The starting design is a 64-residue helical minibinder aimed at protein-L-isoaspartate O-methyltransferase from an unclassified alphaproteobacterium. It lays its second helix across a patch of the target's strands and neighbouring loops, with the first helix reaching in from the side. All structures and binding changes here come from a computer model, and none is measured.

Target sequence: MTDFNVMRSNMVEGQILPNKITDPRLIDVLSRLPREAFVAPDQRSVAYVDDDIKIASDRYLMEPMVLARLLQALAPGPDDVSLYIGCGSGYGVAVLASLCNTVIGLECDAKLLARASELFLELEIDNAVAVAGSLDKGYAEQGPYDSVFIEGAVEHVPSVILDQLVEGGRLAAVIRSGKSLGEATIIKRVGGRYGRRVIFDAAASDLPGFKVAPGFKFVTR

Starting design: NEEVKQAMKRAEILIGLKNMDVSIQIVFLKIPLSKLRAFERKGYDVSDIIRQVEEALEKVKAER

Predicted structure:
Amino acid sequence: MTDFNVMRSNMVEGQILPNKITDPRLIDVLSRLPREAFVAPDQRSVAYVDDDIKIASDRYLMEPMVLARLLQALAPGPDDVSLYIGCGSGYGVAVLASLCNTVIGLECDAKLLARASELFLELEIDNAVAVAGSLDKGYAEQGPYDSVFIEGAVEHVPSVILDQLVEGGRLAAVIRSGKSLGEATIIKRVGGRYGRRVIFDAAASDLPGFKVAPGFKFVTR
Amino acid sequence: NEEVKQAMKRAEILIGLKNMDVSIQIVFLKIPLSKLRAFERKGYDVSDIIRQVEEALEKVKAER
Repeated sequence: MTDFNVMRSNMVEGQILPNKITDPRLIDVLSRLPREAFVAPDQRSVAYVDDDIKIASDRYLMEPMVLARLLQALAPGPDDVSLYIGCGSGYGVAVLASLCNTVIGLECDAKLLARASELFLELEIDNAVAVAGSLDKGYAEQGPYDSVFIEGAVEHVPSVILDQLVEGGRLAAVIRSGKSLGEATIIKRVGGRYGRRVIFDAAASDLPGFKVAPGFKFVTR
Repeated sequence: NEEVKQAMKRAEILIGLKNMDVSIQIVFLKIPLSKLRAFERKGYDVSDIIRQVEEALEKVKAER
């Protein structure tokens, strides 16, 4: 019998606590939430490894340490209305839902969206919902947001998503501009402008739909 | 204050929404509730609309 409680405790002690995660609300939810429920049945034995887990074609559940550090740096407040881009099967949404008032999980894959919705119901998460849409458009219908989280590496953050932040709102993403390793980054809206701060270097699988247009390739004219 | 008026108007629209999945409706009602409570803490008179959203939320939860 696989003991997922032991695996979860080992993740917290071996990956979370040693890597500067100190928020007790975040540590508590990571100690309790069944990460194994958010992966395919044949991958449950590796649900707690320190790596991304493939959950669909070109889609990954972010490794625990990167997810936790970015969520802590995002610093969601208990009154925050948050957007989670790339909901996947819903694990990161469920973690964020423990830290804030409400989470909208945006997902473009219908099977992932359905699975996330099932899990929110099964786990009695009543302050999160999975909604369908293109990931690079955000979800303006319920915006603006106090916090935005992008789960996966992106080449840039589209201005249409940044414009969905409230004044003083924050966005967390791993930004990878042709490097092999991304930059875990916080972007904050202040005075109608966007400041950014790199927190750490992070390995993360790409989130599809965020490529920069190729018009920047030409140097001969 | 236009932000307060917009939050109240949105709450009225969401209270009247039909033909929506119950789980989605529950979350959508919580968004304006959170914003209106923040305005109430700032001293704006939004108590009546908060009560209406809370009543709508309890009705929707009972229909699950």

The binder's Ile24, Val27, Phe28 and Ile31 form a nonpolar strip facing the target's Val81, Thr102, Ile104 and Val129. Around it, the binder's Arg10, Lys30, Ser34 and Arg41 make polar contacts. Each step edits the parent sequence, meaning the best design so far. Edited residues are always the binder's.

We begin with histidine in place of Phe28, and tyrosine in place of both Lys35 and Arg41. Phe28 rests on the target's Ile104, Tyr139 and Gln142, Lys35 grazes a loop, and Arg41 pairs with the target's Asp79. The predicted verdict is that binding worsens. The model finds no reliable pose, so we cannot single out a cause.

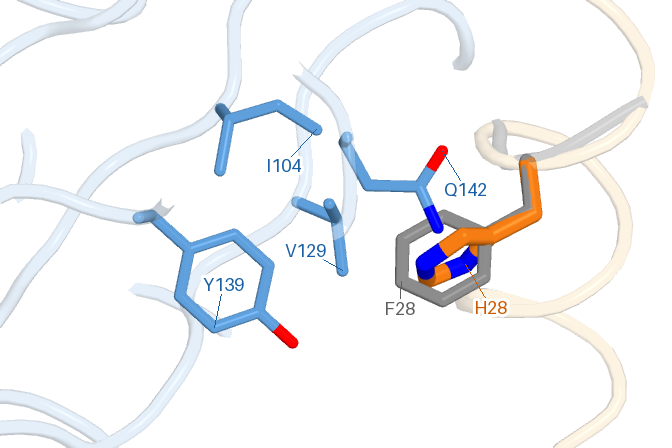
Histidine in place of Phe28, overlaid on the parent pose near the target's Ile104, Tyr139 and Gln142, with the old side chain gray, the new one orange and target residues blue. Dashes in these pictures mark polar contacts in a single prediction; the text follows the consensus of the predictions, so the two can differ.

Next comes methionine in place of Arg10, which hydrogen-bonds to the target's Gln142 and the backbone on either side. This leaves the binder neither more nor less potent in the model. Methionine still leans on Gln142, and the binder's Lys35 picks up backbone bonds nearby, perhaps compensating.

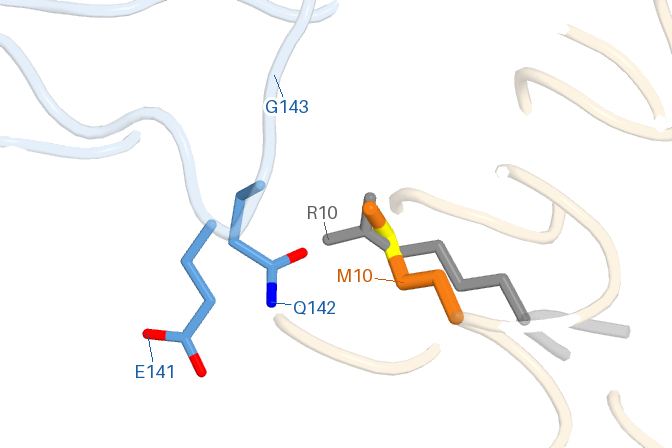
Methionine in place of Arg10, beside the target's Glu141, Gln142 and Gly143.

Now take isoleucine in place of Arg10, alanine in place of Phe28 and leucine in place of Arg41, residues that supply hydrogen bonds, aromatic packing and a salt bridge respectively. With these in place, the binder is predicted to underperform the parent sequence. Its placement becomes uncertain, plausibly because so many contacts go at once.

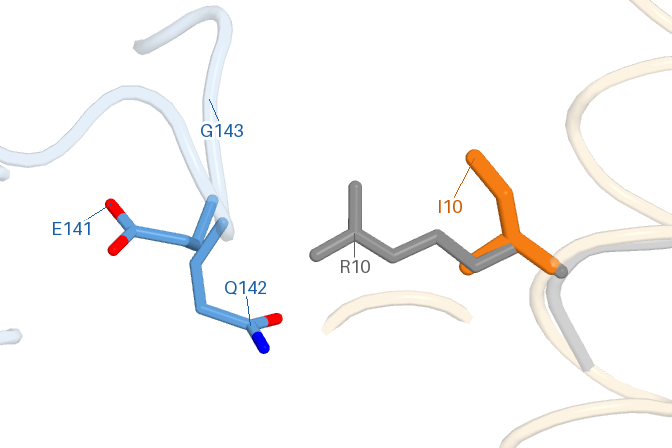
Isoleucine in place of Arg10, overlaid on the parent pose by the target's Glu141, Gln142 and Gly143.

Consider valine in place of Ser34, whose hydroxyl bonds to the backbone of the target's Asp79. The edit greatly improves predicted binding and is carried forward. Valine packs against the target's Asp79 and Asn101. Covering that surface is probably worth more than a hydrogen bond that water could equally supply.

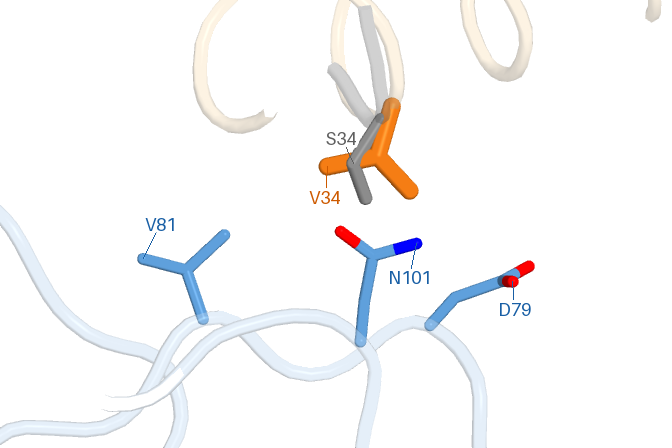
Valine in place of Ser34, among the target's Asp79, Val81 and Asn101.

The next step puts valine in place of Leu17, threonine in place of Ile31 and tyrosine in place of Lys35. Leu17 makes no lasting contact, Ile31 touches the target's Val81, Thr102, Ile104 and Gln142, and Lys35 bonds to the backbone of its Pro144. The complex is predicted to form far less readily. Tyrosine keeps that bond, but threonine touches only Val81, and the salt bridge from the binder's Arg41 disappears. Thinner central packing may contribute.

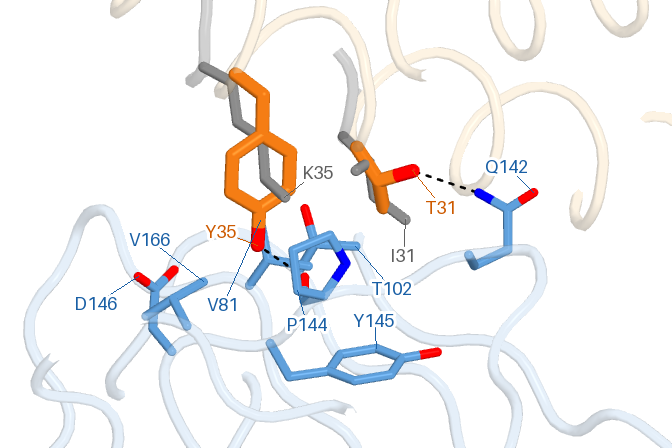
Threonine in place of Ile31 and tyrosine in place of Lys35, near the target's Val81, Thr102 and Pro144.

We turn to valine in place of Ser23, leucine in place of Val27 and tryptophan in place of Phe28. Ser23 brushes the target's Leu121, Val27 lies along its Asn127 to Val129, and Phe28 sits against its Ile104, Val131, Tyr139 and Gln142. The computed binding call is a large loss. No dependable pose emerges. All three side chains grow, so crowding is a reasonable guess.

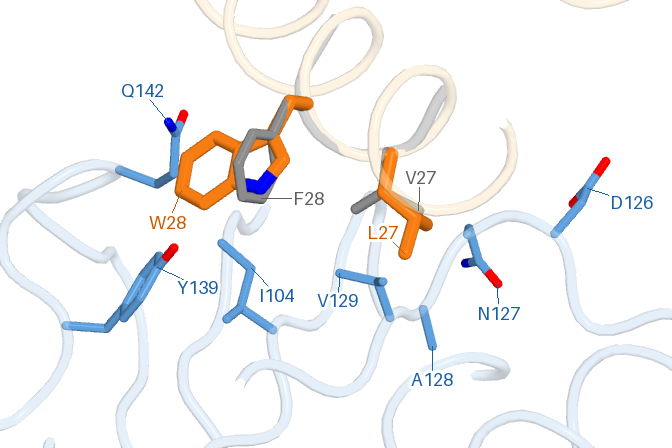
Tryptophan in place of Phe28 and leucine in place of Val27, overlaid on the parent pose by the target's Ile104, Val129 and Tyr139.

Then come arginine in place of Lys30, tryptophan in place of Lys35 and threonine in place of Arg64. The lysines bond to the target's Asp126 and Pro144 respectively, while Arg64 hardly reaches Asp126. The modelled verdict is that binding holds steady. Arginine moves over to the target's Asn101 and Thr102, and tryptophan packs on its Pro144 and Val166. New contacts apparently balance lost ones, and the parent sequence stays.

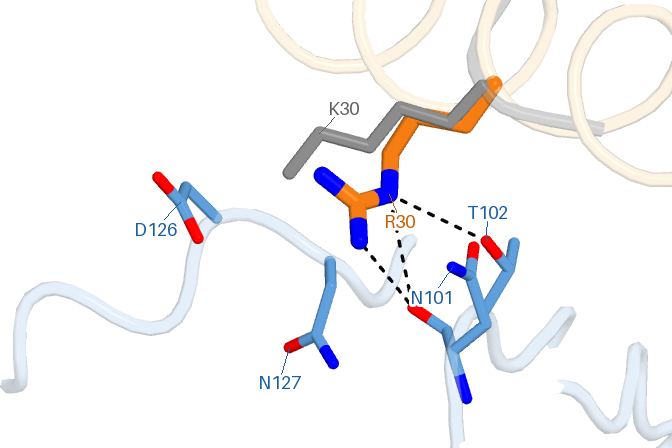
Arginine in place of Lys30, with the target's Asn101, Thr102, Asp126 and Asn127.

Now try lysine in place of Ala38, which has no stable contact with the target. This renders the binder more potent by prediction, and the edit is kept. Lysine bonds to the backbone of the target's Asp79 and forms a salt bridge with its Asp146. A long, positive side chain seems to suit acidic loops that alanine cannot reach.

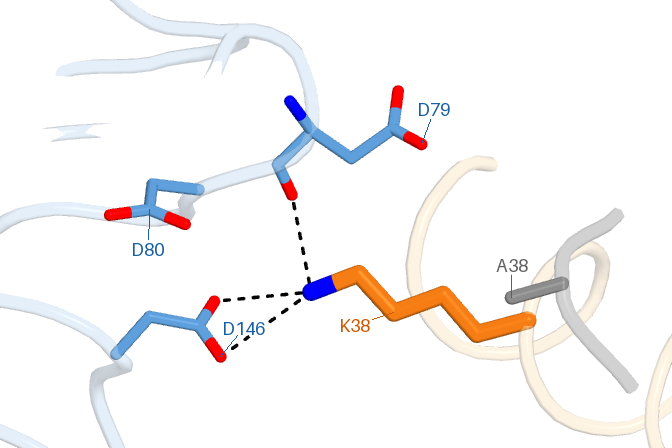
Lysine in place of Ala38, facing the target's Asp79, Asp80 and Asp146.

The following step has glutamine in place of Ile24, tyrosine in place of Phe28 and threonine in place of Ile31. The old residues together cover the target's strands from Val129 across Ile104 to Val81. With these edits, the binder is expected to fall far short of the parent sequence. The model cannot dock it with confidence, possibly because much of the nonpolar strip turns polar at once.

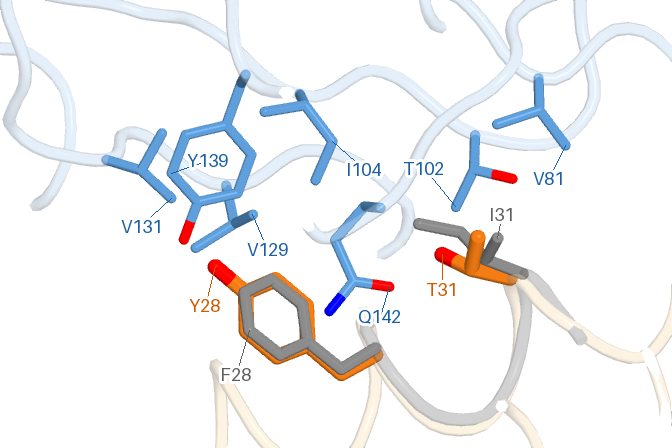
Tyrosine in place of Phe28 and threonine in place of Ile31, overlaid on the parent pose by the target's Val81, Ile104 and Tyr139.

Next we have aspartate in place of Arg10, glutamate in place of Ile24 and arginine in place of Lys38. The originals contact, in order, the target's Glu141 backbone, its Val129, and its Asp79 and Asp146. The combination weakens predicted binding. Glutamate retains the packing and arginine the salt bridge, but aspartate loses touch with the target. Added negative charge may sit poorly against this acidic surface, though no edit is isolated.

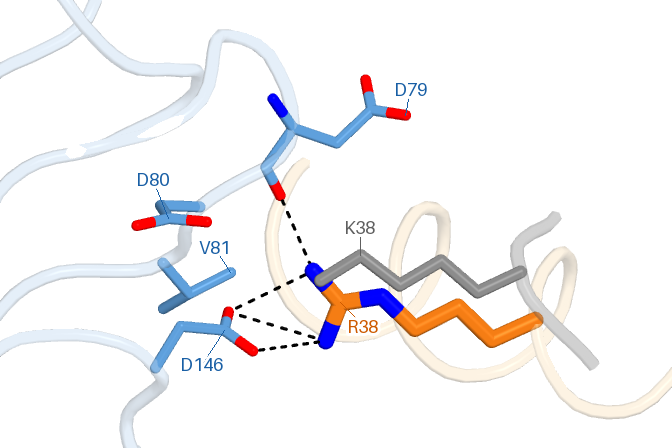
Arginine in place of Lys38, near the target's Asp79, Val81 and Asp146.

Consider tyrosine in place of Arg64, the terminal residue, which now has no consistent target contact. Upon this edit, the modelled complex forms far less readily. The pose becomes unreliable, and the contacts do not explain why.

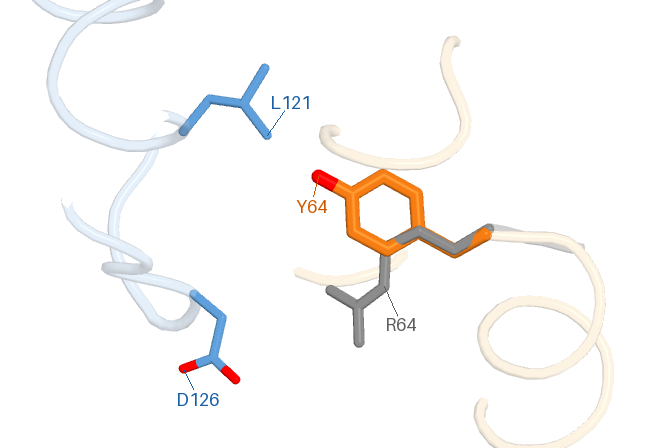
Tyrosine in place of Arg64, overlaid on the parent pose with the target's Leu121 and Asp126.

Now threonine in place of Ile31 is tested alone, the isoleucine still packing on the target's Val81, Thr102, Ile104 and Gln142. The predicted binding call is a large loss. The model settles on no trustworthy pose, suggesting that this parent sequence depends on isoleucine's nonpolar bulk.

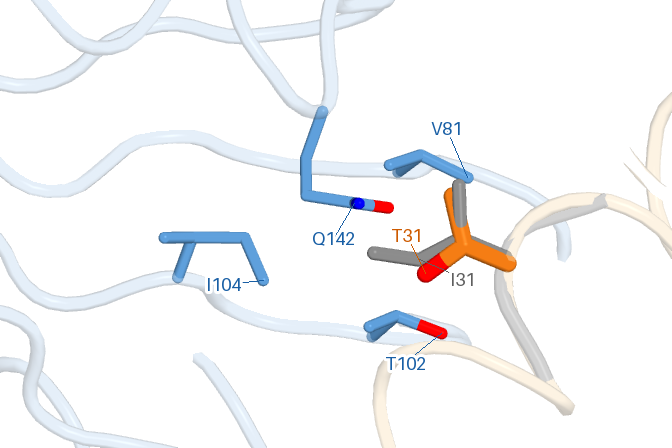
Threonine in place of Ile31, among the target's Val81, Thr102, Ile104 and Gln142.

We move to proline in place of Asp21, isoleucine in place of Val22 and tyrosine in place of Phe28. Only Phe28 engages the target, at Ile104, Val129, Val131 and Gln142. The computed verdict is improved binding, and all three edits are carried forward. Tyrosine gives up some packing but hydrogen-bonds to the target's Tyr139, while proline may steady the start of the helix. Either could help, and we cannot apportion the credit.

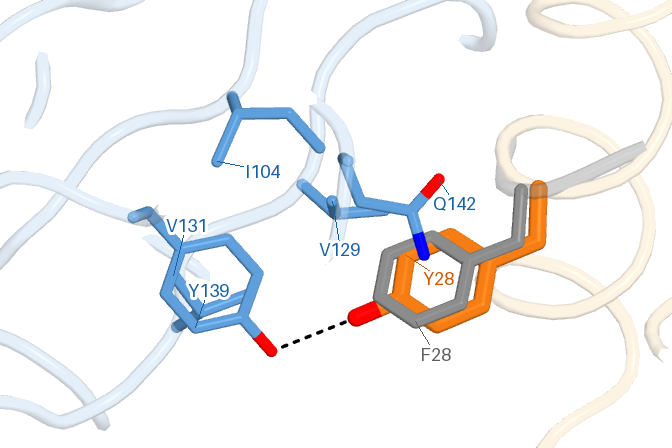
Tyrosine in place of Phe28, with the target's Ile104, Tyr139 and Gln142.

Take isoleucine in place of Val27, which fits against the target's Asn127, Ala128 and Val129. It renders the binder less potent in the model. Isoleucine exchanges contact with the target's Ala128 for Asp126, and the binder's Tyr28 loses its hydrogen bond. The extra carbon probably nudges the helix out of a close fit.

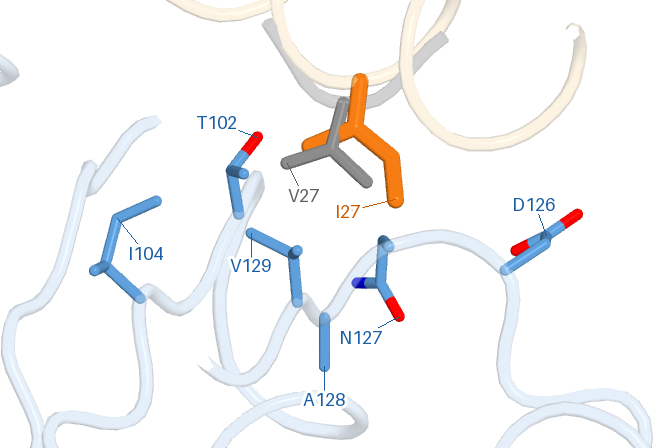
Isoleucine in place of Val27, along the target's Asp126 to Val129.

Next is aspartate in place of Arg41, which forms a salt bridge with the target's Asp79. With the charge reversed, the binder is predicted to match the parent sequence, which we retain. Aspartate makes no lasting contact, so this peripheral bridge seems to contribute little.

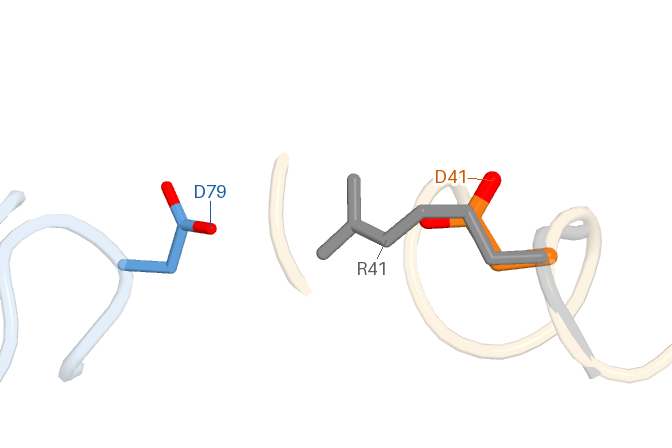
Aspartate in place of Arg41, near the target's Asp79.

Then comes valine in place of Pro32, which lies within the second helix without engaging the target. The edit improves predicted binding and is kept. Valine stays clear of the target too, but the binder's Tyr28 now packs on the target's Ile104. Proline lacks the backbone hydrogen needed for helical bonding, so removing it probably regularizes the binding helix.

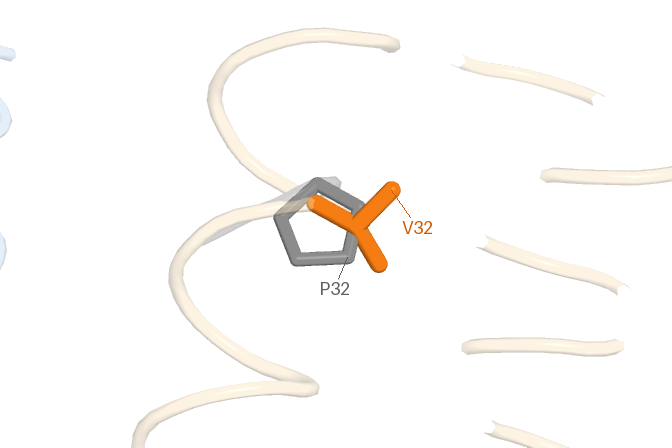
Valine in place of Pro32, with no target residue close enough to draw.

Now consider glutamine in place of Ile24, which rests on the target's Val129. The complex is expected to form about as readily, and the parent sequence stands. Glutamine keeps that contact, suggesting that this edge position does not need a fully nonpolar side chain.

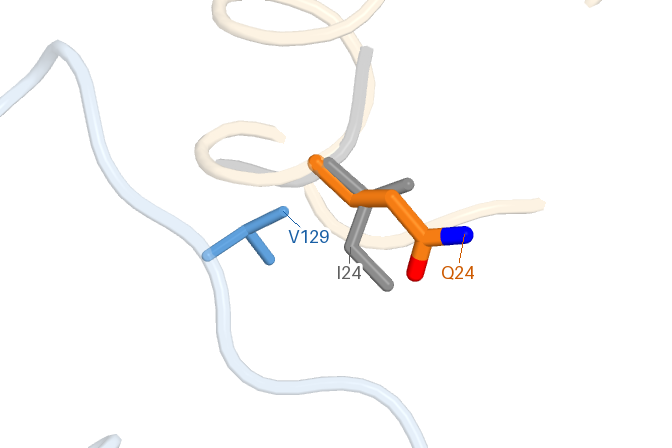
Glutamine in place of Ile24, against the target's Val129.

We now put threonine in place of Ile31, alanine in place of Phe39 and lysine in place of Ala56. Ile31 packs on the target's Val81, Thr102, Ile104 and Gln142, and the other two make no regular target contact. The predicted binding call is a gain, and all three are kept. Threonine touches Val81 and hydrogen-bonds to Thr102, while the binder's Glu3 reaches the target's Pro144. Since threonine alone was costly earlier, the repaired helix or the companion edits may let it sit differently. The gain cannot be assigned to threonine itself.

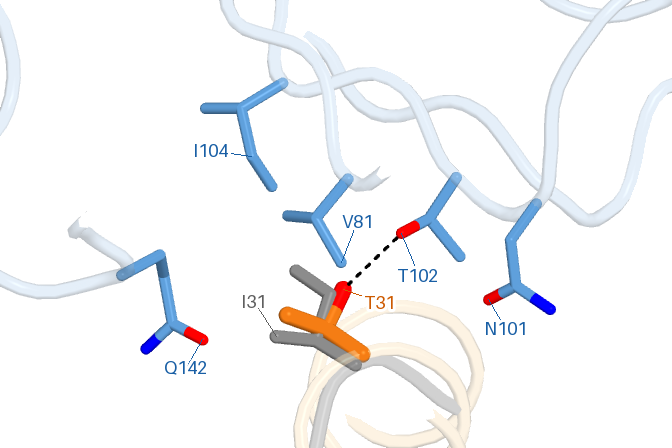
Threonine in place of Ile31, with the target's Val81, Thr102 and Ile104.

That step gives the best design overall, with a confidently modelled interface and predicted binding far better than at the start.

Final design: NEEVKQAMKRAEILIGLKNMPISIQIVYLKTVLVKLRKAERKGYDVSDIIRQVEEKLEKVKAER

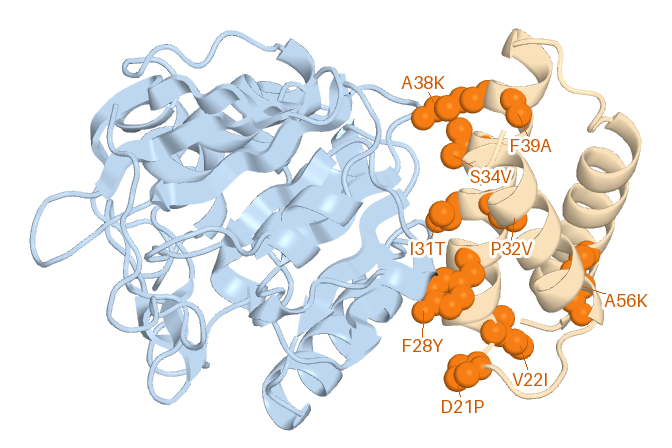
The final complex, with the target pale blue, the binder pale orange and side chains that differ from the start as orange spheres.

For this target, the predictions favor a helix with no proline at binder position 32, lying closely across the strands. They favor compact valines at 27 and 34, against the target's Asn127 to Val129 and its Asp79 and Asn101. Position 28 suits phenylalanine or tyrosine near the target's Ile104 and Tyr139, and position 38 suits a lysine reaching its Asp146. At 31, isoleucine is the dependable choice, with threonine favored only in the final background.

The binder's Arg10, Lys30 and Lys35 add polar contacts around the rim, but these positions tolerate some substitution, as do 24 and 41. The predictions argue against enlarging position 27, placing tyrosine at 64, making positions 10 and 24 acidic together, or stripping several interface contacts at once.